The target is an HSF-type DNA-binding domain-containing protein from Brassicaceae: MALNFPKGVSVFHMRIYKVVEDPSSDSVISWGKDNNSFVIWNLEEFTRRDIVGDFDCSRFSEFRSELRYYGFKRIKKGSGELEYGNEDFVRGQPERLKTMMIKAWRKNKAKFKARKAAEELQRLQI

The starting binder is an antibody Fv: VH: QVQLKESGPGLVAPSQSLSITCTVSGFSLTDYSVNWIRQPPGKGLEWLGMILRIGKKNYNSALKSRLSITKDNSKSQVFLKMNSLQTDDTARYYCARSGKRFFGPNAIAYWGQGTLVTVSA VL: DIQMTQTTSSLSASLGDRVTISCRASHDILGLLNWYQQKPDGTLKLLIYYLDDLQSGVPSRFSGSGSGTDYSLTISNLEQEDVATYFCQQTSGEEWTFGGGTKLEIK

Predicted complex (target, then binder):
């Protein structure tokens, strides 16, 4: 089935979905078994292919931070796999990316406002 | 402390190329993206494109065939080149810094003063 | 690409008025919209970041609102220093676009 992304979905969310869905990258990165996550199977090859460069990152640690900002959570299953997911990041349901994005923007906006309020209080010499 | 300054040719003949240099200070080009924006006299703002932290570029698609944005991180310089100038390319050209993230919430918070480029025979 | 429309190109109001400047996007931009002020001398500054977050030093009489495709900048208690042209701008797509601007004048 052809990928139809909802209008207004961020470029980041569309690209990560496309990279995970692309069968040519399955040995390096693909969907997790629950269809609401992705797994990086080969970090060395992921880095060598410079996939993080498609996300304006120069190294994996930056990419990890960006994943968190855009709503992904690390999933720890005890096996040590690099797995990241979100309840709205679902194989075959790209329309849910809009919901994922809205939740991430709302959370990040609240954090930004709280940080600015704390900085202003400190600037007022209290 | 964050500063951007454009240096351009002032007057350019039609059909020739424009080259403008943006010299930045107070931040590293490896940490922030730089945008080019122009404003024809008496008209609105037109976003031309940007160069991202790692050197990838996004361009205004209507102008993409004529535009090239490059940078030299070690010299703290960003370059705009535009080919095949016509009189309607007369504008004030700005370089301006946006935030670290290209995707999603971002804004152009730091502007250069702009440099006027007049395209006239 | 995403087109941004400010249908009112100029607007006159009296000191103390409440003024609303409209901006419409061709696609849902999910609040990824900024407002810029250009003073008559040409000086540009970021006024509002990400829908409704005022930049440092911006008076609280400025506010942003909207959702989907429809957005507004509101200036309450208009002052002489607010004479300027106001531009909206979206950052939702790979190409960033400005609205055409709304010039605000005092009667």

The site includes a hydrophobic patch (target V11, F12, F55, Y70) bordered by R15, an acidic group (D54, D56, E62, E66), and a lysine-rich helical stretch around W105. VH covers the patch and the acids, while VL meets the lysines.

Binder residues are marked VH or VL and numbered sequentially along each chain, not by an antibody scheme; unmarked residues are the target's. All structures and outcomes here are computed, not measured. Each step edits the best design so far.

Problem: VH K57->T with VL G31->F would impair recognition of the target. True?

Solution: Not true; predicted recognition improves, and both edits stay. Neither position holds a steady contact with the target before or after, so the contacts leave the gain unexplained.

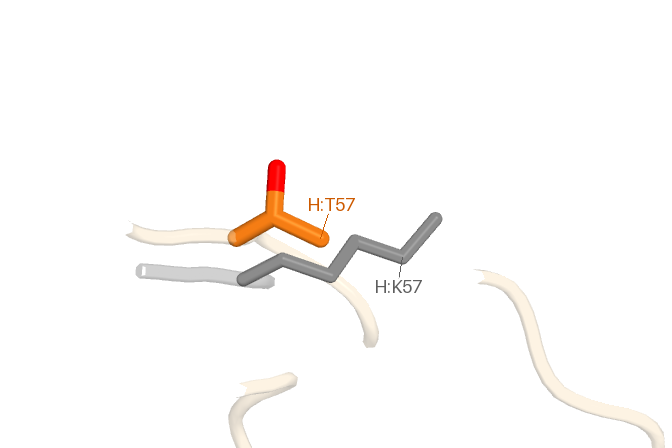
VH K57->T, with no target residue near enough to draw; close-ups show old side chains gray, new ones orange and target residues blue. The close-ups each come from a single predicted structure, whose polar contacts are dashed; only those that persist from model to model count as bonds in the text.

Problem: With VH R53->F and VL D28->T, is binding tightened or loosened?

Solution: Loosened, by the look of the prediction, so both are dropped. VH R53 forms salt bridges with D56 and E62, and VL D28 with K98. Their neutral replacements only graze the target, and the pose shifts. Lost charge pairing is a likely cause.

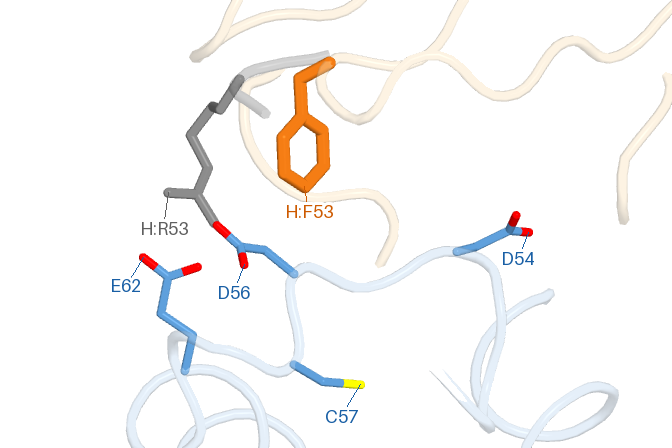
VH R53->F beside target D54, D56, C57 and E62.

Problem: Judge the variant with VL Y50->F and VL D52->R: does binding drop?

Solution: Yes, predicted binding drops, and neither edit stays. VL F50 still lies against W105 and K109 but lacks the tyrosine's hydrogen bonds. VL D52 pairs with K109 and K113, whereas arginine puts a positive charge beside K109. Either change could contribute.

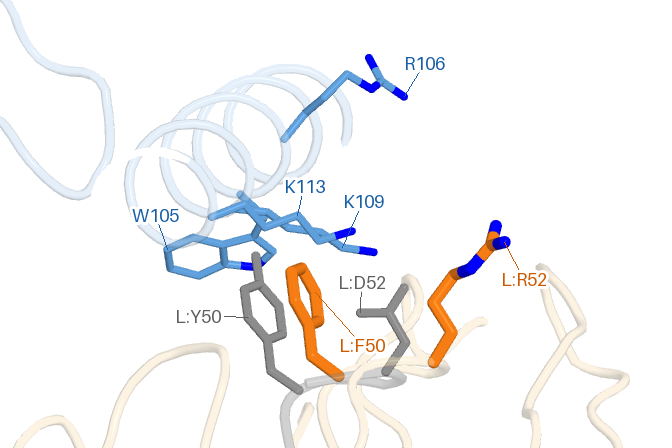
VL Y50->F and VL D52->R with target W105, R106, K109 and K113.

Problem: In the computational model, does VH F103->L tighten or loosen the complex?

Solution: It tightens the modelled complex and is kept. This is surprising, because VH F103 nestles among V11, F12, R15, F55 and Y70, while leucine makes no steady contact. Elsewhere, VL F31 gains M101 and W105, and VL S92 gains G8, although VH P105 leaves W105 and VL Y50 leaves K109. The benefit may come from this rearrangement.

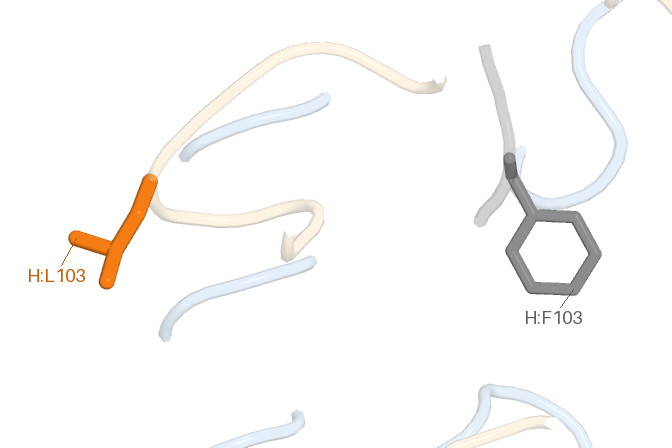
VH F103->L, the old binder laid onto the new pose, with no target residue near enough to draw.

Problem: Does VH K56->E with VL L51->W help or hurt?

Solution: It hurts badly in the prediction and is discarded. VH K56 pairs with D54 and hydrogen-bonds to the G53 backbone, while VL L51 only brushes W105. The variant cannot be placed reliably, so repulsion between the new glutamate and D54, or crowding by tryptophan, remains conjecture.

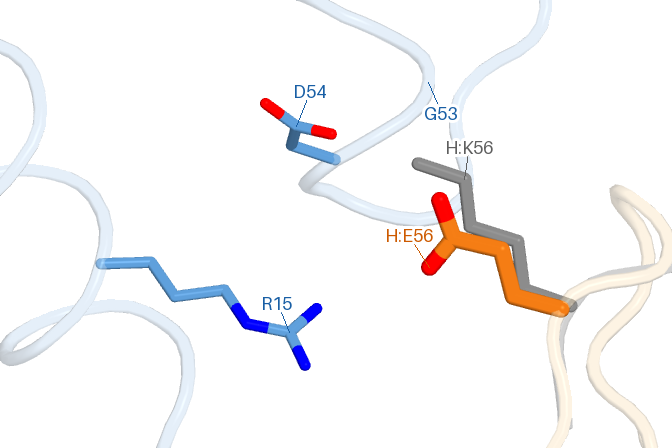
VH K56->E, laid onto the earlier pose, with target R15, G53 and D54.

Problem: How does VH F102->L change affinity for the target?

Solution: It probably lowers it, by the model's estimate, so phenylalanine stays. The ring rests against E62, S65 and E66, whereas leucine merely skims R15 and D56. The smaller side chain seems to cover this surface less well.

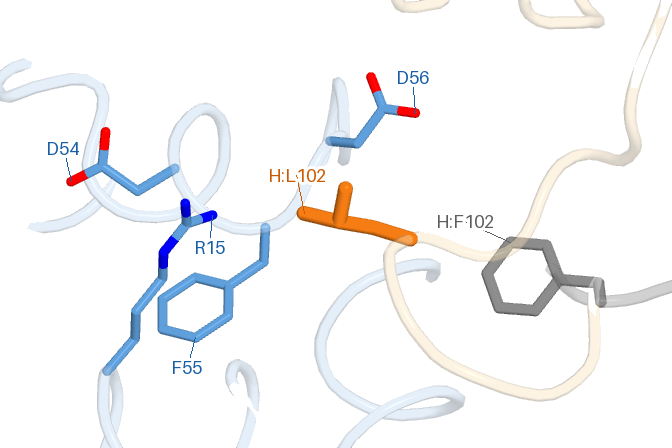
VH F102->L, the old binder laid onto the new pose, with target R15, D54, F55 and D56.

Problem: VH L52->K with VL S92->E would impair recognition. True?

Solution: True, predicted recognition is severely impaired, and both are rejected. The positions keep their respective contacts with D56 and G8, but the lysine brings positive charge near R15 and the pose shifts. Repulsion is plausible, though the glutamate may share the blame.

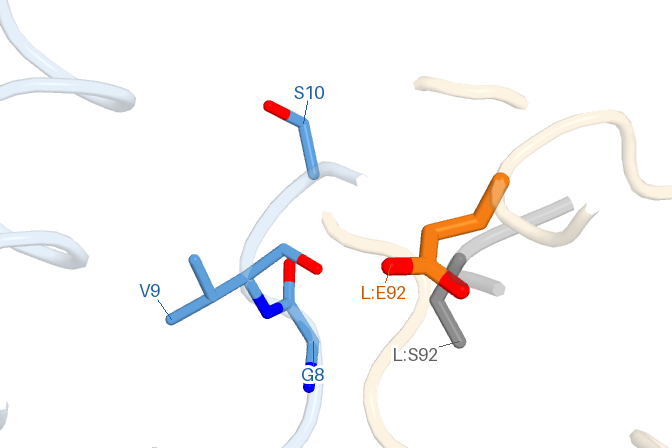
VL S92->E beside target G8, V9 and S10.

Problem: With VH L52->A and VL S92->G, is binding tightened or loosened?

Solution: Seemingly neither in the model, so the best design so far stands. The smaller residues retain only faint contact with D56 and G8. As the pose shifts, VL D28 loses its salt bridge to K98, while VH P105 and VL L30 gain W105. Gains and losses may cancel.

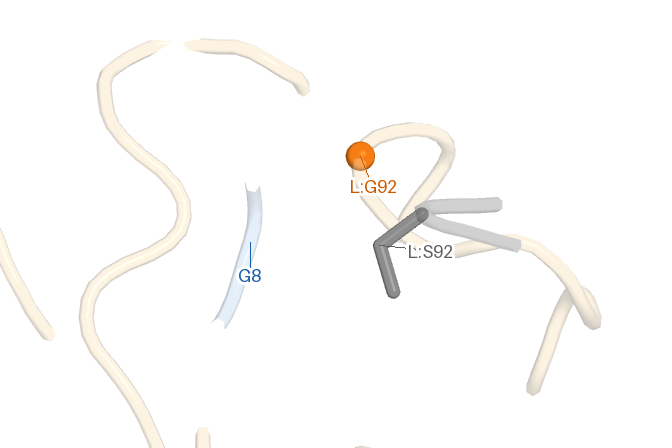
VL S92->G beside target G8.

Problem: Judge the VL G93->R variant: does binding drop?

Solution: Yes, computed binding drops steeply, and glycine stays. Glycine grazes V11, and the much larger arginine adds only glancing contact with G8 and V9. Meanwhile, VH R53 and VH I54 lose backbone hydrogen bonds to D56. Added bulk or charge here may disturb the fit elsewhere.

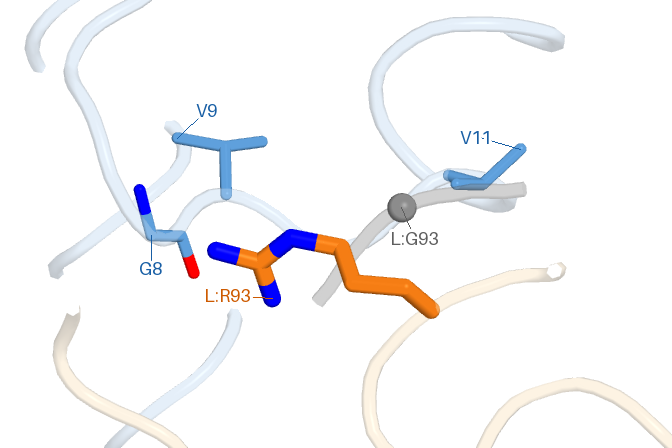
VL G93->R beside target G8, V9 and V11.

Problem: In the computational model, do VH L52->K and VL D28->N tighten or loosen the complex?

Solution: They loosen the modelled complex greatly and are dropped. The lysine keeps contact with D56 but again sits near R15, asparagine gives up the salt bridge to K98, and the pose shifts. Both steps with this lysine fare very poorly, which casts suspicion on it without isolating it.

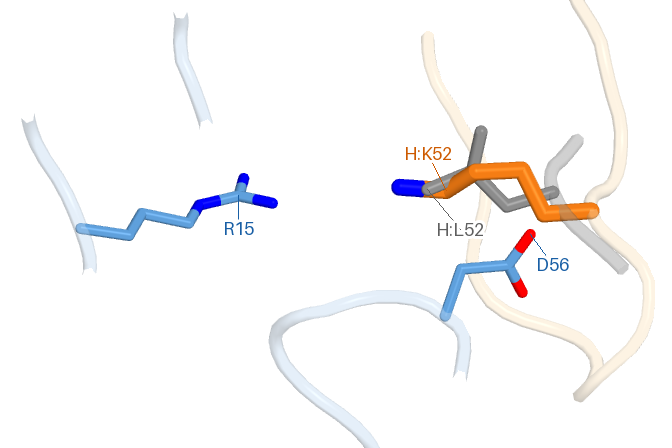
VH L52->K beside target R15 and D56.

Problem: Does VH R53->K with VH G104->S help or hurt?

Solution: It helps predicted binding, and both edits are carried forward. Lysine gives up arginine's salt bridge to D56 but still lies against that residue and pairs with E62. VH S104 adds a backbone hydrogen bond to Y70, where glycine has no steady contact. VH F102 also settles against V11, F12 and R15. Filling that patch may explain the gain, but neither edit can be credited alone.

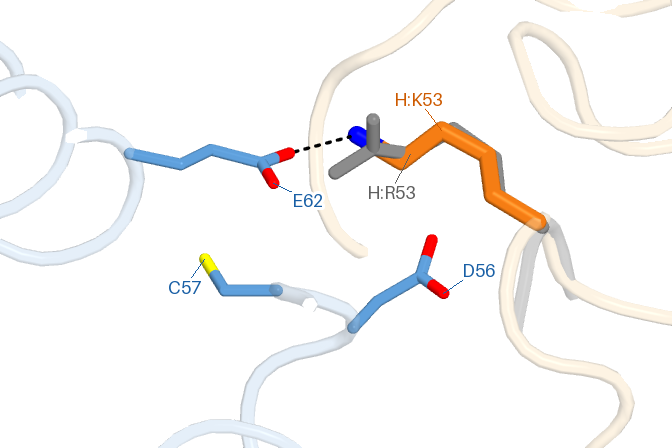
VH R53->K beside target D56, C57 and E62.

Problem: How do VH F102->M and VL Y49->W change affinity?

Solution: They are predicted to lower it, and neither stays. Methionine keeps F12 and F55 and reaches Y70, but loses the ring's contacts with V11, R15 and D56. The VL framework edit trades a light touch on F112 for one on K109. A flexible chain may fill the patch less well than a ring.

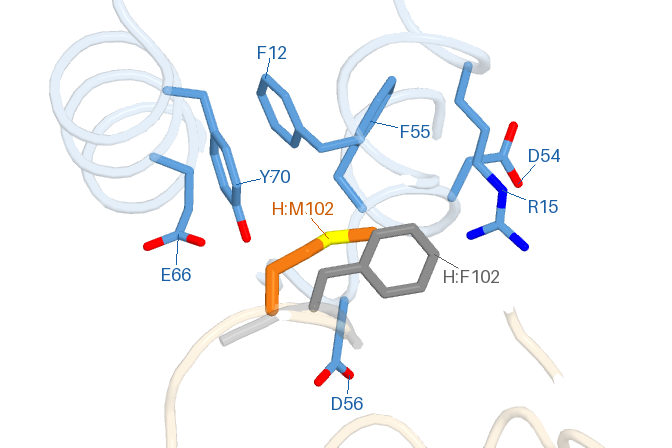
VH F102->M among target F12, R15, F55, D56 and Y70.

Problem: VH F102->L with VH N106->Q would impair recognition. True?

Solution: True, modelled recognition suffers greatly, so both are discarded. Leucine gives up V11, F12, R15 and F55 and scarcely reaches D56. VH position 106 has no steady contact with either side chain, making the missing ring the likelier cause.

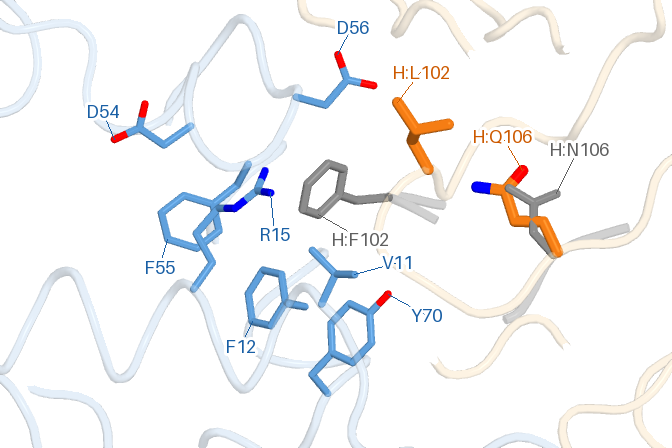
VH F102->L and VH N106->Q with target V11, F12, R15, F55 and D56.

Problem: With VH L52->Y and VH I108->L, is binding tightened or loosened?

Solution: Loosened, going by the prediction, and neither is kept. Tyrosine rests on D56 as leucine does, and VH position 108 makes no steady contact either way. The contacts do not explain this loss.

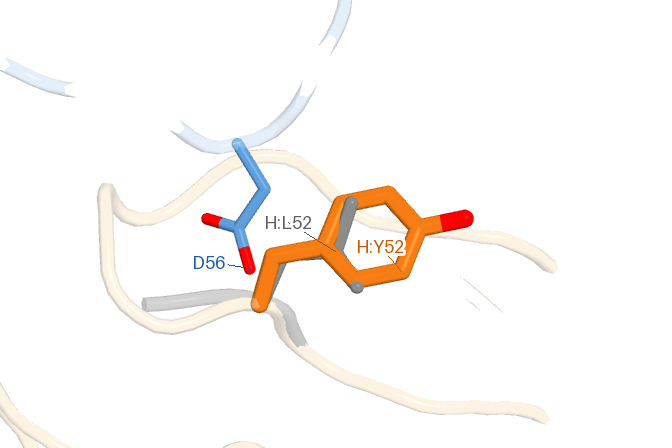
VH L52->Y beside target D56.

Problem: Judge the VH F102->V variant: does binding drop?

Solution: Yes, predicted binding drops sharply, so phenylalanine remains. Valine keeps D56 but loses V11, F12, R15 and F55. This lone edit isolates the position and suggests that a short, branched side chain cannot span the patch.

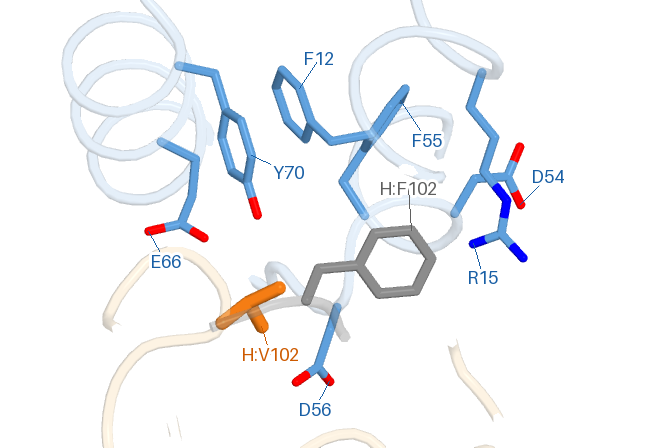
VH F102->V with target F12, R15, F55, D56 and Y70.

Problem: In the computational model, do VH L52->Y and VH N106->Q tighten or loosen the complex?

Solution: They loosen the modelled complex and are rejected. Tyrosine preserves the D56 contact, and VH position 106 still has no steady partner. VH F102 even gains a backbone hydrogen bond to Y70, and VL Y49 settles on F112, so the contacts offer no clear reason.

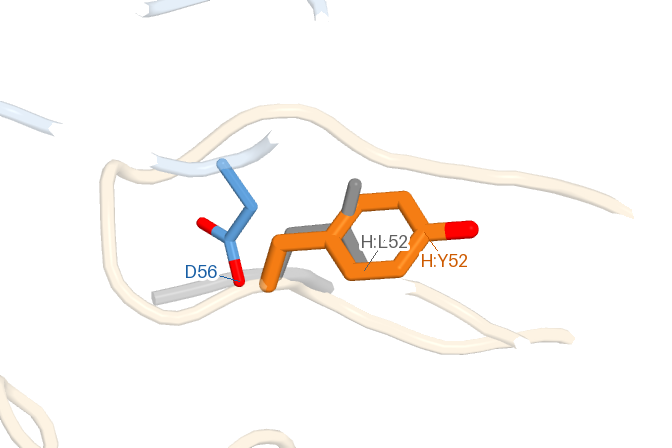
VH L52->Y next to target D56.

The best design overall carries VH R53->K, VH K57->T, VH F103->L, VH G104->S and VL G31->F. It is predicted to bind far better than the start, with a confidently modelled interface: VH: QVQLKESGPGLVAPSQSLSITCTVSGFSLTDYSVNWIRQPPGKGLEWLGMILKIGKTNYNSALKSRLSITKDNSKSQVFLKMNSLQTDDTARYYCARSGKRFLSPNAIAYWGQGTLVTVSA VL: DIQMTQTTSSLSASLGDRVTISCRASHDILFLLNWYQQKPDGTLKLLIYYLDDLQSGVPSRFSGSGSGTDYSLTISNLEQEDVATYFCQQTSGEEWTFGGGTKLEIK

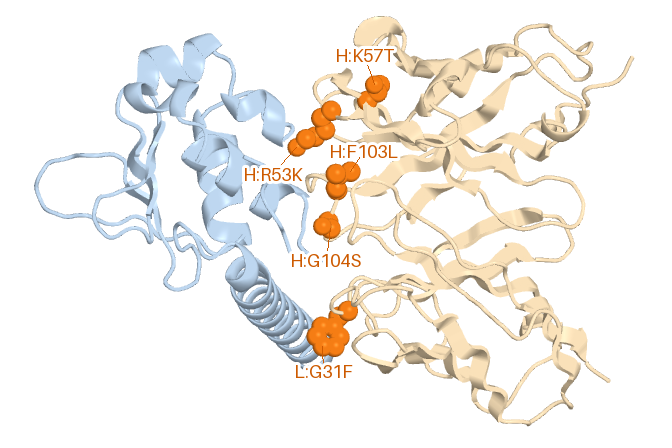
The final complex, target pale blue and binder pale orange, with side chains that differ from the start as orange spheres.

Against this target, the predictions favor a hydrophobic centre flanked by matched charges. At the centre, VH F102 spreads its aromatic ring over V11, F12, R15 and F55, alongside VH L103 and the backbone hydrogen bond from VH S104 to Y70. Positive VH K53, VH K56 and VH R101 meet E62, D54 and E66, respectively. Acidic side chains serve the basic residues: VL D28 for K98, VL D52 and VL D53 for K109, and VL E94 for R15. Nonpolar VL L30 and VL L32 cover M101, I102 and W105.

The predictions disfavor smaller aliphatic replacements for VH F102 and arginine in place of VL G93. Less certainly, since the evidence comes from paired edits, they favor keeping the charge pairs with E62, D54 and K98, avoiding lysine or tyrosine in place of VH L52, and keeping positive charge away from K109.